# Mutating an antibody against a helix-turn-helix protein

The antibody Fv covered a patch of helix, loop and strand on its target, a helix-turn-helix DNA binding domain protein from unclassified Caudoviricetes. This surface combined positively charged arginines, a stretch of alanine and glycines, and several larger hydrophobic side chains.

Target sequence: MSTSHMDMSGQILAALRRKAEAMTVGEVVDAVHRASGIRWHRSSVERALRRMVAGGMVDAVRQEAGSPRFEVTQ

Starting antibody: VH: QVQLQQSGAELVKPGASVKLSCTPSGFDITKSLMQWVKQRPEQGLEWIGRILPQLGVTKYDPKFQGKATITADTSSNTAYLQLSSLTSEDTAVYYCASLRLSDYSDDFKIYWGQGTTVTVSS VL: DIEMTQSPSSLGVSVGEKVTMSCKSSQNLSVFDDSDYLLAWYQQKPGQSPKLLIYWGSTRDSGVPDRFTGTGSGTDFTLTISSVKAEDLAVYYCQQFLSTEFTFGAGTKLELK

The predicted pose of the binder on its target:
């Protein structure tokens, strides 16, 4: 009930703020699920993160190898 | 109808400072990312920086660190660009541009102001 | 941060010609291995503000004529005008939104032969 009343974007931002380190999409999906009980489809979370990066709310952290990571803009 | 209204033309002396404004109509700036862009006469577009007014977070191109200061006043729904220590190289048109993203679609909307001409005369 | 290189710097054309212009980025503009790229194209006519043509690399903004097409992937992007009209004479810019610094390309000027 607490975080589950937020829309998906709000749940993603809350999860990113909670963790001090940048997270992969899979880690975001899992963190949101643990906090809200909702497991959003991975592709929906990806689309939201892409929108948030273009909108300046989230930074995509450059990786030389491995999955991209995300954090709230500082 | 969405519009970004920018402040009027400025004629200023070298060494002075100027503060330009950009006020959207039709939406709240806390729902958008505000950008500032420089264009010298017959030159291309140079990205200066951006502000996320909801959080007060700014980012700048390194070329404009120390030259430009971007702020926003959410109570007046206005973003600002301050330029300091003006030289002839600062003579340009300065645009604001807003980016709005919908929570309900993948559309994003970019609106541009009409531009503000700053002329630095010796 | 991310360097954007446009070519050619200028291009002479006749009305009715097909035109292509290039925008190359120093980094892949996709966040994920898919086709949604954090890249926009703008048209700027003399004395006017820039106008959005294409976003997400290939999505046409509302009201933009079908003759404008954005294509490309990864680091290589192309704007195509299938049959140039006189009103298309402008400078065209690309801009990336992936990094924290939303850099522009230097522009491609389209002018009459």
């Amino acid at each position: 009930m607490s975080t589950s009343h937020m829309d998906m974007s709000g749940q993603i931002l809350a999860a990113l703020r909670r963790k001090a380190e940048a997270m992969t999409v899979g880690e975001v999906v899992d963190a949101v699920h643990r906090a809200s009980g909702i497991r959003w489809h991975r592709s929906s979370v990806e689309r939201a993160l892409r929108r948030m990066v273009a909108g300046g709310m989230v930074d995509a952290v450059r990786q030389e190898a491995g999955s991209p990571r995300f954090e709230v803009t500082q | 109808q969405v519009q970004l209204q920018q402040s009027g033309a400025e004629l200023v002396k070298p060494g002075a400072s100027v503060k330009l404004s950009c006020t959207p109509s039709g939406f709240d700036i806390t729902k958008s990312l505000m950008q500032w862009v420089k264009q010298r006469p017959e030159q291309g577009l140079e990205w200066i920086g951006r502000i996320l007014p909801q959080l007060g977070v700014t980012k700048y191109d390194p070329k404009f660190q120390g030259k430009a200061t971007i702020t926003a006043d959410t109570s007046s729904n206005t973003a600002y660009l301050q330029l300091s220590s003006l030289t002839s190289e600062d003579t340009a048109v300065y645009y604001c541009a807003s980016l709005r993203l919908s929570d309900y679609s993948d559309d994003f909307k970019i609106y541009w102001g009409q531009g503000t001409t700053v002329t630095v005369s010796s | 941060d991310i360097e954007m290189t446009q070519s050619p710097s200028s291009l002479g054309v006749s009305v009715g010609e097909k035109v292509t212009m290039s925008c190359k980025s120093s980094q892949n503009l996709s966040v994920f291995d898919d086709s949604d790229y954090l890249l926009a194209w703008y048209q700027q006519k003399p004395g006017q503000s820039p106008k959005l043509l294409i976003y997400w690399g290939s999505t046409r903004d509302s009201g933009v004529p079908d003759r404008f097409t954005g294509t490309g992937s990864g680091t290589d992007f192309t704007l195509t005008i299938s049959s140039v009209k006189a009103e298309d004479l402008a400078v065209y810019y690309c801009q990336q939104f992936l990094s924290t610094e939303f850099t522009f390309g230097a522009g491609t000027k389209l002018e009459l032969k």

Numbering runs sequentially along each chain and follows no antibody scheme. Antibody residues are marked heavy or light; all others belong to the target. Initially, the light chain covered the helix from E46 to A54, along with V25, P68 and F70. The heavy chain met R51, the stretch from A54 to M57, and the terminal T73 and Q74.

Each trial made one mutation in the template, the best design so far. All structures and outcomes here were computed, and none was tested experimentally.

1. Heavy L99→F changed a CDR-H3 leucine that grazed target A54 and G55. The mutation was predicted to be tolerated, without benefit, and was not kept. Phenylalanine only brushed A54, while heavy Q54 gained contact with target M57. The ring apparently found little extra surface.

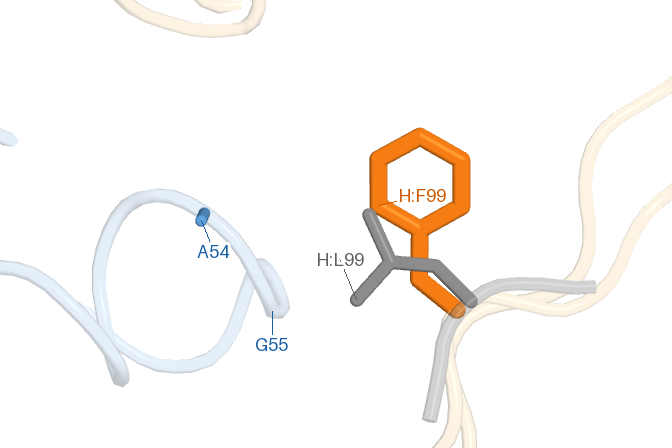
Heavy L99→F beside target A54 and G55, with the old side chain gray, the new one orange and target residues blue. Here and below, any dashes link polar atoms that lie close in one sampled model; the discussion ignores those that don't recur across predictions.

2. Heavy D106→N removed the charge from a CDR-H3 aspartate that formed a salt bridge with target R51. Predicted binding was essentially unchanged, and the template stayed. Asparagine made only marginal contact with R50 and R51, suggesting that the bridge was dispensable in this setting.

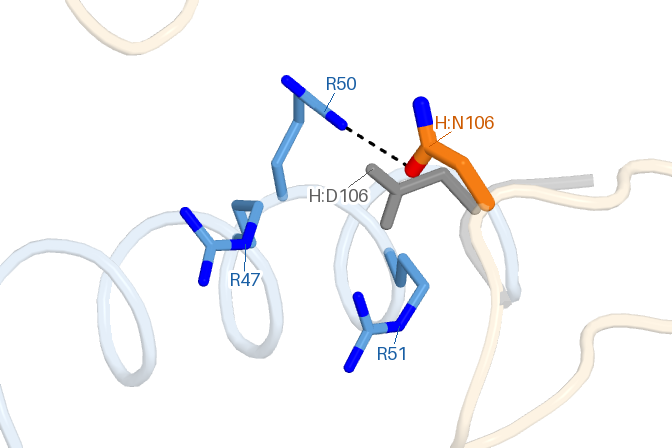
Heavy D106→N with target R47, R50 and R51.

3. Heavy L101→F enlarged a CDR-H3 side chain lying against target R51, A54 and G55. This was predicted to be neutral and was not retained. The ring lay against G55 and M57, and heavy D103 reached target S9. The new contacts may simply have offset those lost.

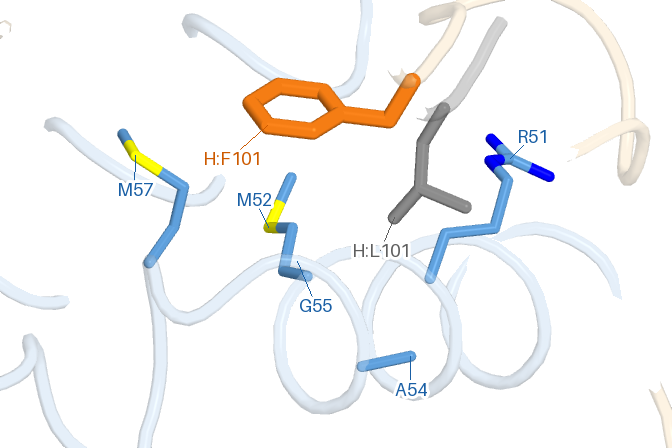
Heavy L101→F with target R51, A54, G55 and M57.

4. Heavy V57→T put a hydroxyl in place of a methyl group where CDR-H2 rested on target T73 and Q74. With the mutation predicted to be merely tolerated, the template stood. Threonine only skimmed Q74, while light S30 gained a backbone hydrogen bond with target R62. Close packing at the target's end probably mattered little.

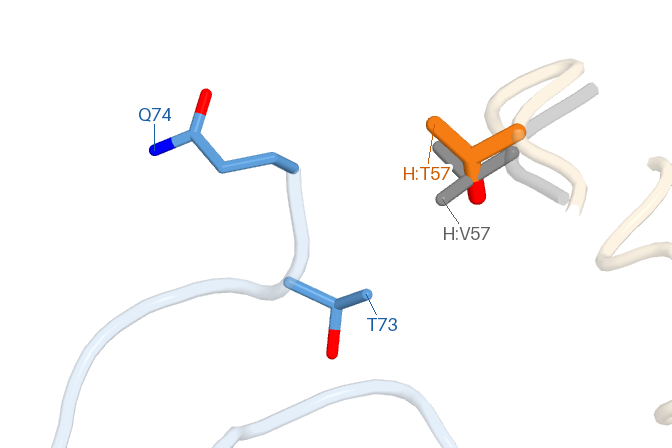
Heavy V57→T with target T73 and Q74.

5. Light D36→K reversed the charge of a CDR-L1 residue that lay against target R50 and formed a salt bridge with it. The mutation was predicted to strengthen binding and entered the template. Lysine still touched R50 but could not form the bridge, and heavy V57 lost its contacts with target T73 and Q74. These contacts do not explain the gain, since a lysine beside an arginine would ordinarily bring repulsion.

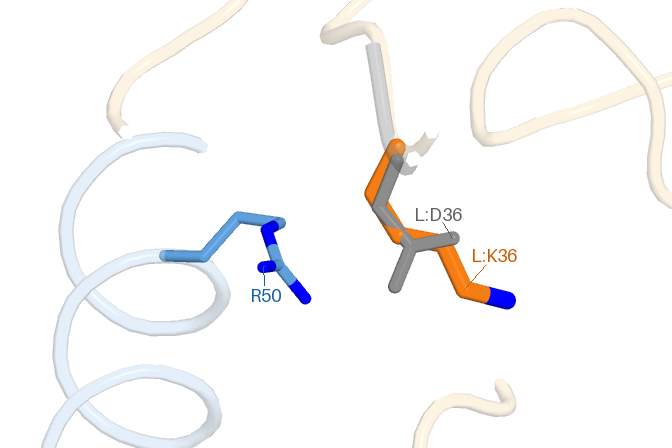
Light D36→K with target R50.

6. Light F32→Y added a hydroxyl to a CDR-L1 ring nestled among target V25, E46, R50, P68 and F70. Binding was predicted to stay about the same, so phenylalanine remained. Tyrosine preserved those contacts and hydrogen-bonded to the E46 backbone, while light S30 replaced light Q27 as a hydrogen-bond partner of target R62. The hydroxyl's bond may only have repaid the cost of leaving water.

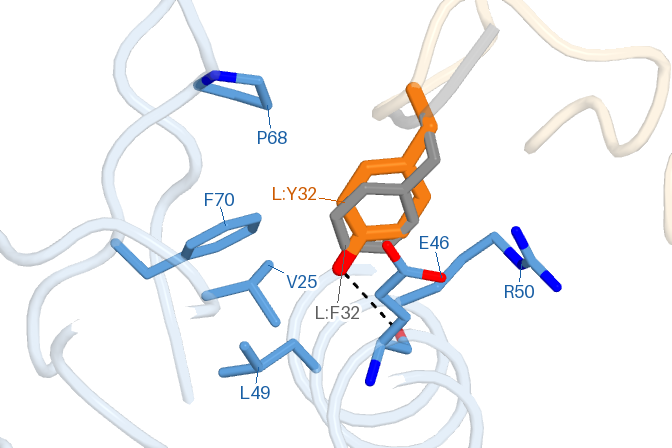
Light F32→Y with target V25, E46, R50, P68 and F70.

7. Heavy L55→E introduced an acid where a CDR-H2 leucine just reached target R17. It was predicted to be tolerated but no better, and was left out. Glutamate formed a salt bridge with R17, and heavy L52 gained contact with target G56. Water competes for charged groups, which may explain why the pairing added so little.

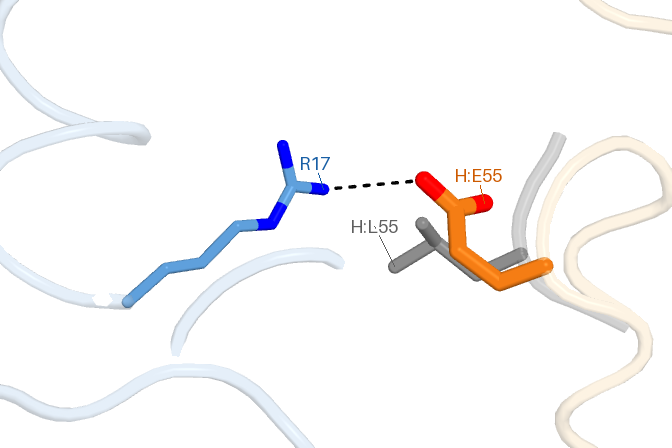
Heavy L55→E with target R17.

8. Light F97→G removed the CDR-L3 ring that sat against target A54. Predicted to be damaging, the mutation was discarded. Glycine scarcely reached V53, and light L38 lost contact with target R50, although some contacts formed elsewhere. A gap over A54 or a more flexible loop could account for the loss.

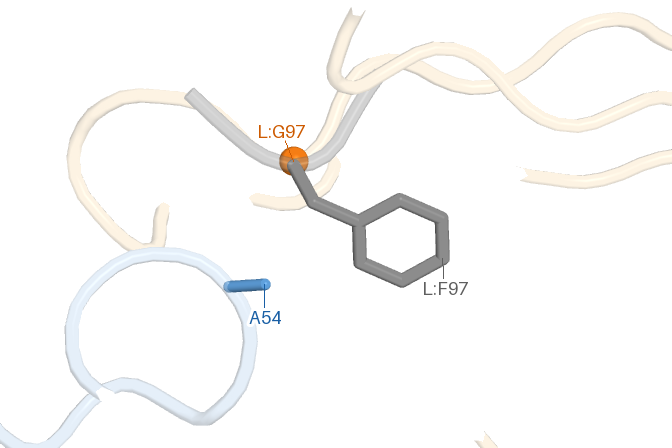
Light F97→G with target A54.

9. Heavy D106→E lengthened the acid paired with target R51 by one carbon. This was predicted to weaken binding, so aspartate stayed. Glutamate lay against R47 and formed its salt bridge there instead. Because asparagine had given up the R51 bridge without penalty on the earlier template, the extra length and altered placement were the likelier problem.

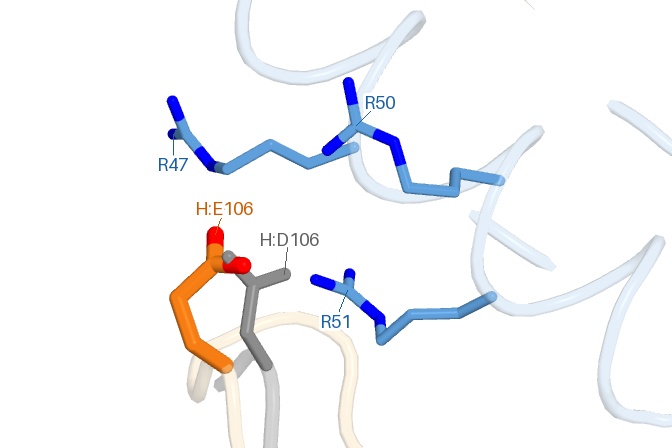
Heavy D106→E with target R47, R50 and R51.

10. Heavy L99→Y revisited the leucine in slight contact with target A54 and G55. The predicted effect was neutral, and the template was unchanged. Tyrosine fitted more closely against both, heavy L101 reached target M57, and heavy D103 hydrogen-bonded to target S9. With neither aromatic residue helping, added bulk here seemed to offer little, even when it brought more contact.

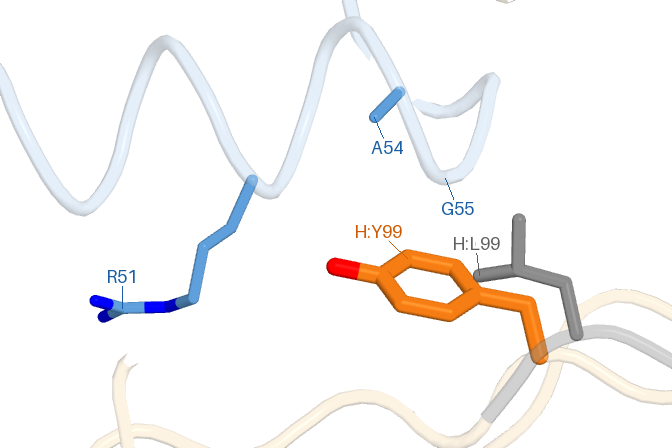
Heavy L99→Y with target R51, A54 and G55.

11. Light F97→L exchanged the ring on target A54 for a smaller, branched hydrophobic group. Weaker binding was predicted, and the mutation was dropped. Leucine only grazed V53 and A54. Heavy D106 lost its bridge to target R51, though CDR-H2 gained contacts with M57 and Q74. Hydrophobicity alone apparently could not replace the ring's reach and shape.

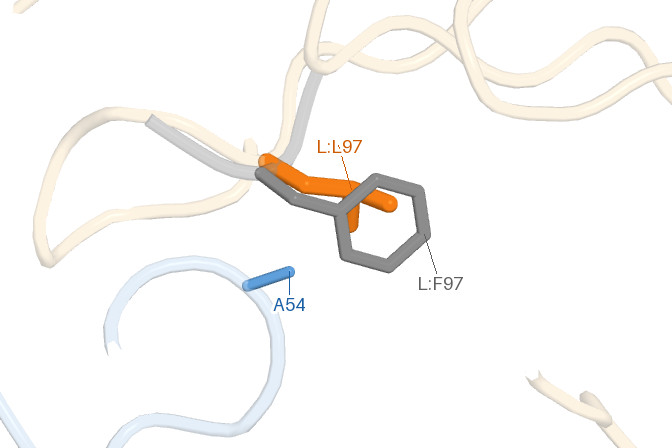
Light F97→L with target A54.

12. Light L38→F enlarged a CDR-L1 residue resting on target R50, V53 and A54. The mutation was predicted to be advantageous and joined light K36 in the template. Phenylalanine kept the same partners. Heavy L55 gained contact with target M57 and heavy V57 regained T73 and Q74, while light W56 lost R51. The broad ring plausibly covered the helix more fully, with the small A54 leaving room for it.

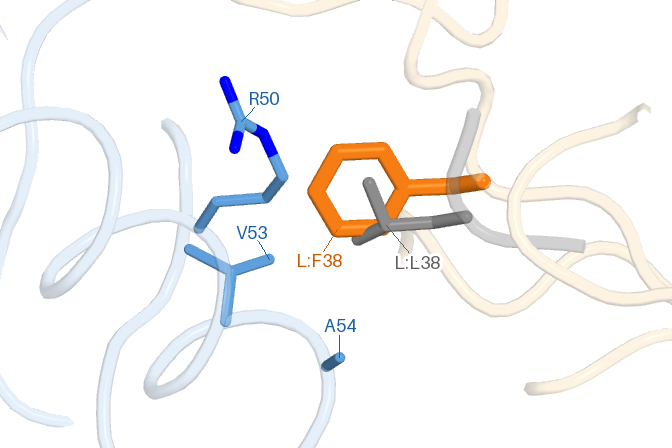
Light L38→F with target R50, V53 and A54.

13. Light F97→M replaced the ring against target A54 with a flexible hydrophobic chain. It was predicted to weaken binding and was not carried forward. Methionine made only slight contact with A54, and the bridge between heavy D106 and target R51 was lost. Like leucine, it probably filled the space less well than phenylalanine.

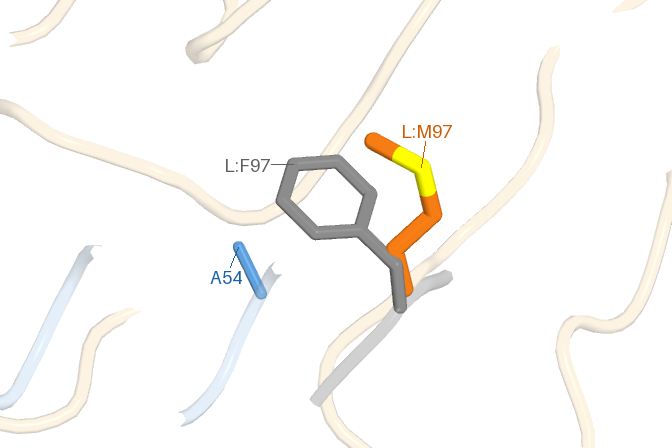
Light F97→M with target A54.

14. Light V31→L extended a CDR-L1 side chain touching target P68 and F70. Binding was predicted to strengthen, and this design became the template. Leucine kept F70 and traded P68 for R62. Light L98 also met target R62, while heavy R50 and heavy K59 formed salt bridges with target D59. The longer side chain may have settled both chains into a better fit.

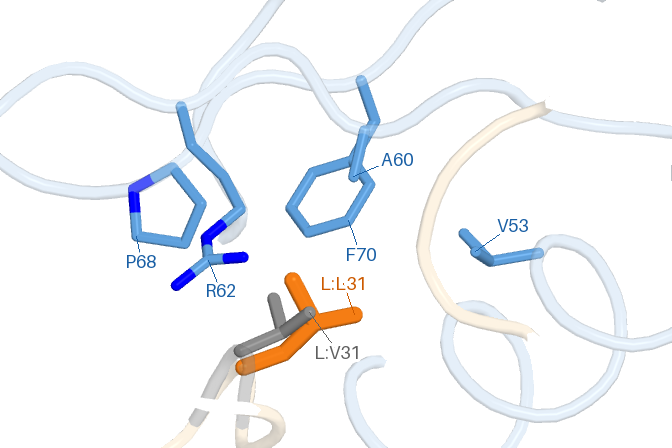
Light V31→L with target R62, P68 and F70.

15. Light F97→H substituted a smaller, more polar ring for the one on target A54. The mutation was predicted to be damaging, leaving the template as it was. Histidine only brushed V53 and A54, and heavy K59 lost its bridge to target D59. Every replacement tried here loosened the A54 contact, suggesting that phenylalanine's size, shape and nonpolar face mattered together.

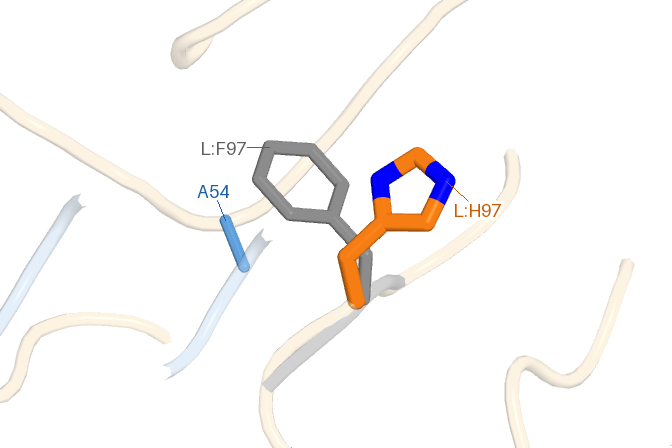
Light F97→H with target A54.

The best design carried light D36→K, light L38→F and light V31→L. It was predicted to bind far better than the starting antibody, and its interface was modelled with confidence.

Final antibody: VH: QVQLQQSGAELVKPGASVKLSCTPSGFDITKSLMQWVKQRPEQGLEWIGRILPQLGVTKYDPKFQGKATITADTSSNTAYLQLSSLTSEDTAVYYCASLRLSDYSDDFKIYWGQGTTVTVSS VL: DIEMTQSPSSLGVSVGEKVTMSCKSSQNLSLFDDSKYFLAWYQQKPGQSPKLLIYWGSTRDSGVPDRFTGTGSGTDFTLTISSVKAEDLAVYYCQQFLSTEFTFGAGTKLELK

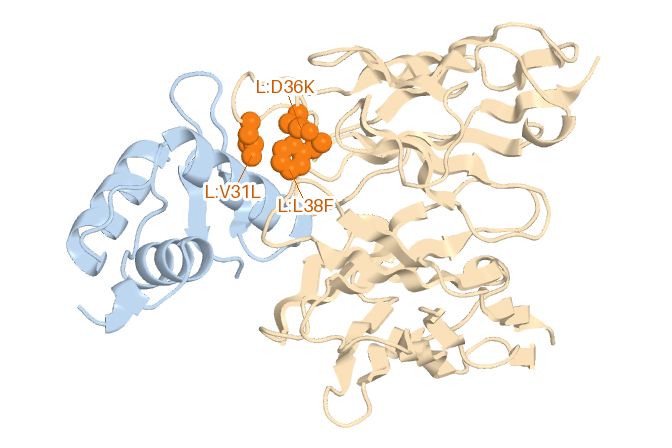
The final complex, with the target pale blue, the antibody pale orange and the side chains that differ from the start as orange spheres.

Against this target, the predictions favored well-fitted hydrophobic side chains on the light chain: phenylalanine at light 38 and light 97 over target A54, and leucine at light 31 against R62 and F70. Either phenylalanine or tyrosine suited light 32, beside V25 and F70. Lysine was preferred to aspartate at light 36, for reasons the contacts left unclear.

Around this core, the final model paired light D34 with target R50, heavy D106 with target R50 and R51, and heavy R50 and heavy K59 with target D59. Heavy-chain leucines covered the target from A54 to M57. Most of these surrounding residues were never varied, so their individual worth remained uncertain.

The predictions argued against smaller or more flexible residues at light 97 and against glutamate at heavy 106. They gave no reward for aromatic bulk at heavy 99 or heavy 101, or for a salt bridge to target R17. Overall, they favored refining the fit of CDR-L1 over adding isolated polar bonds.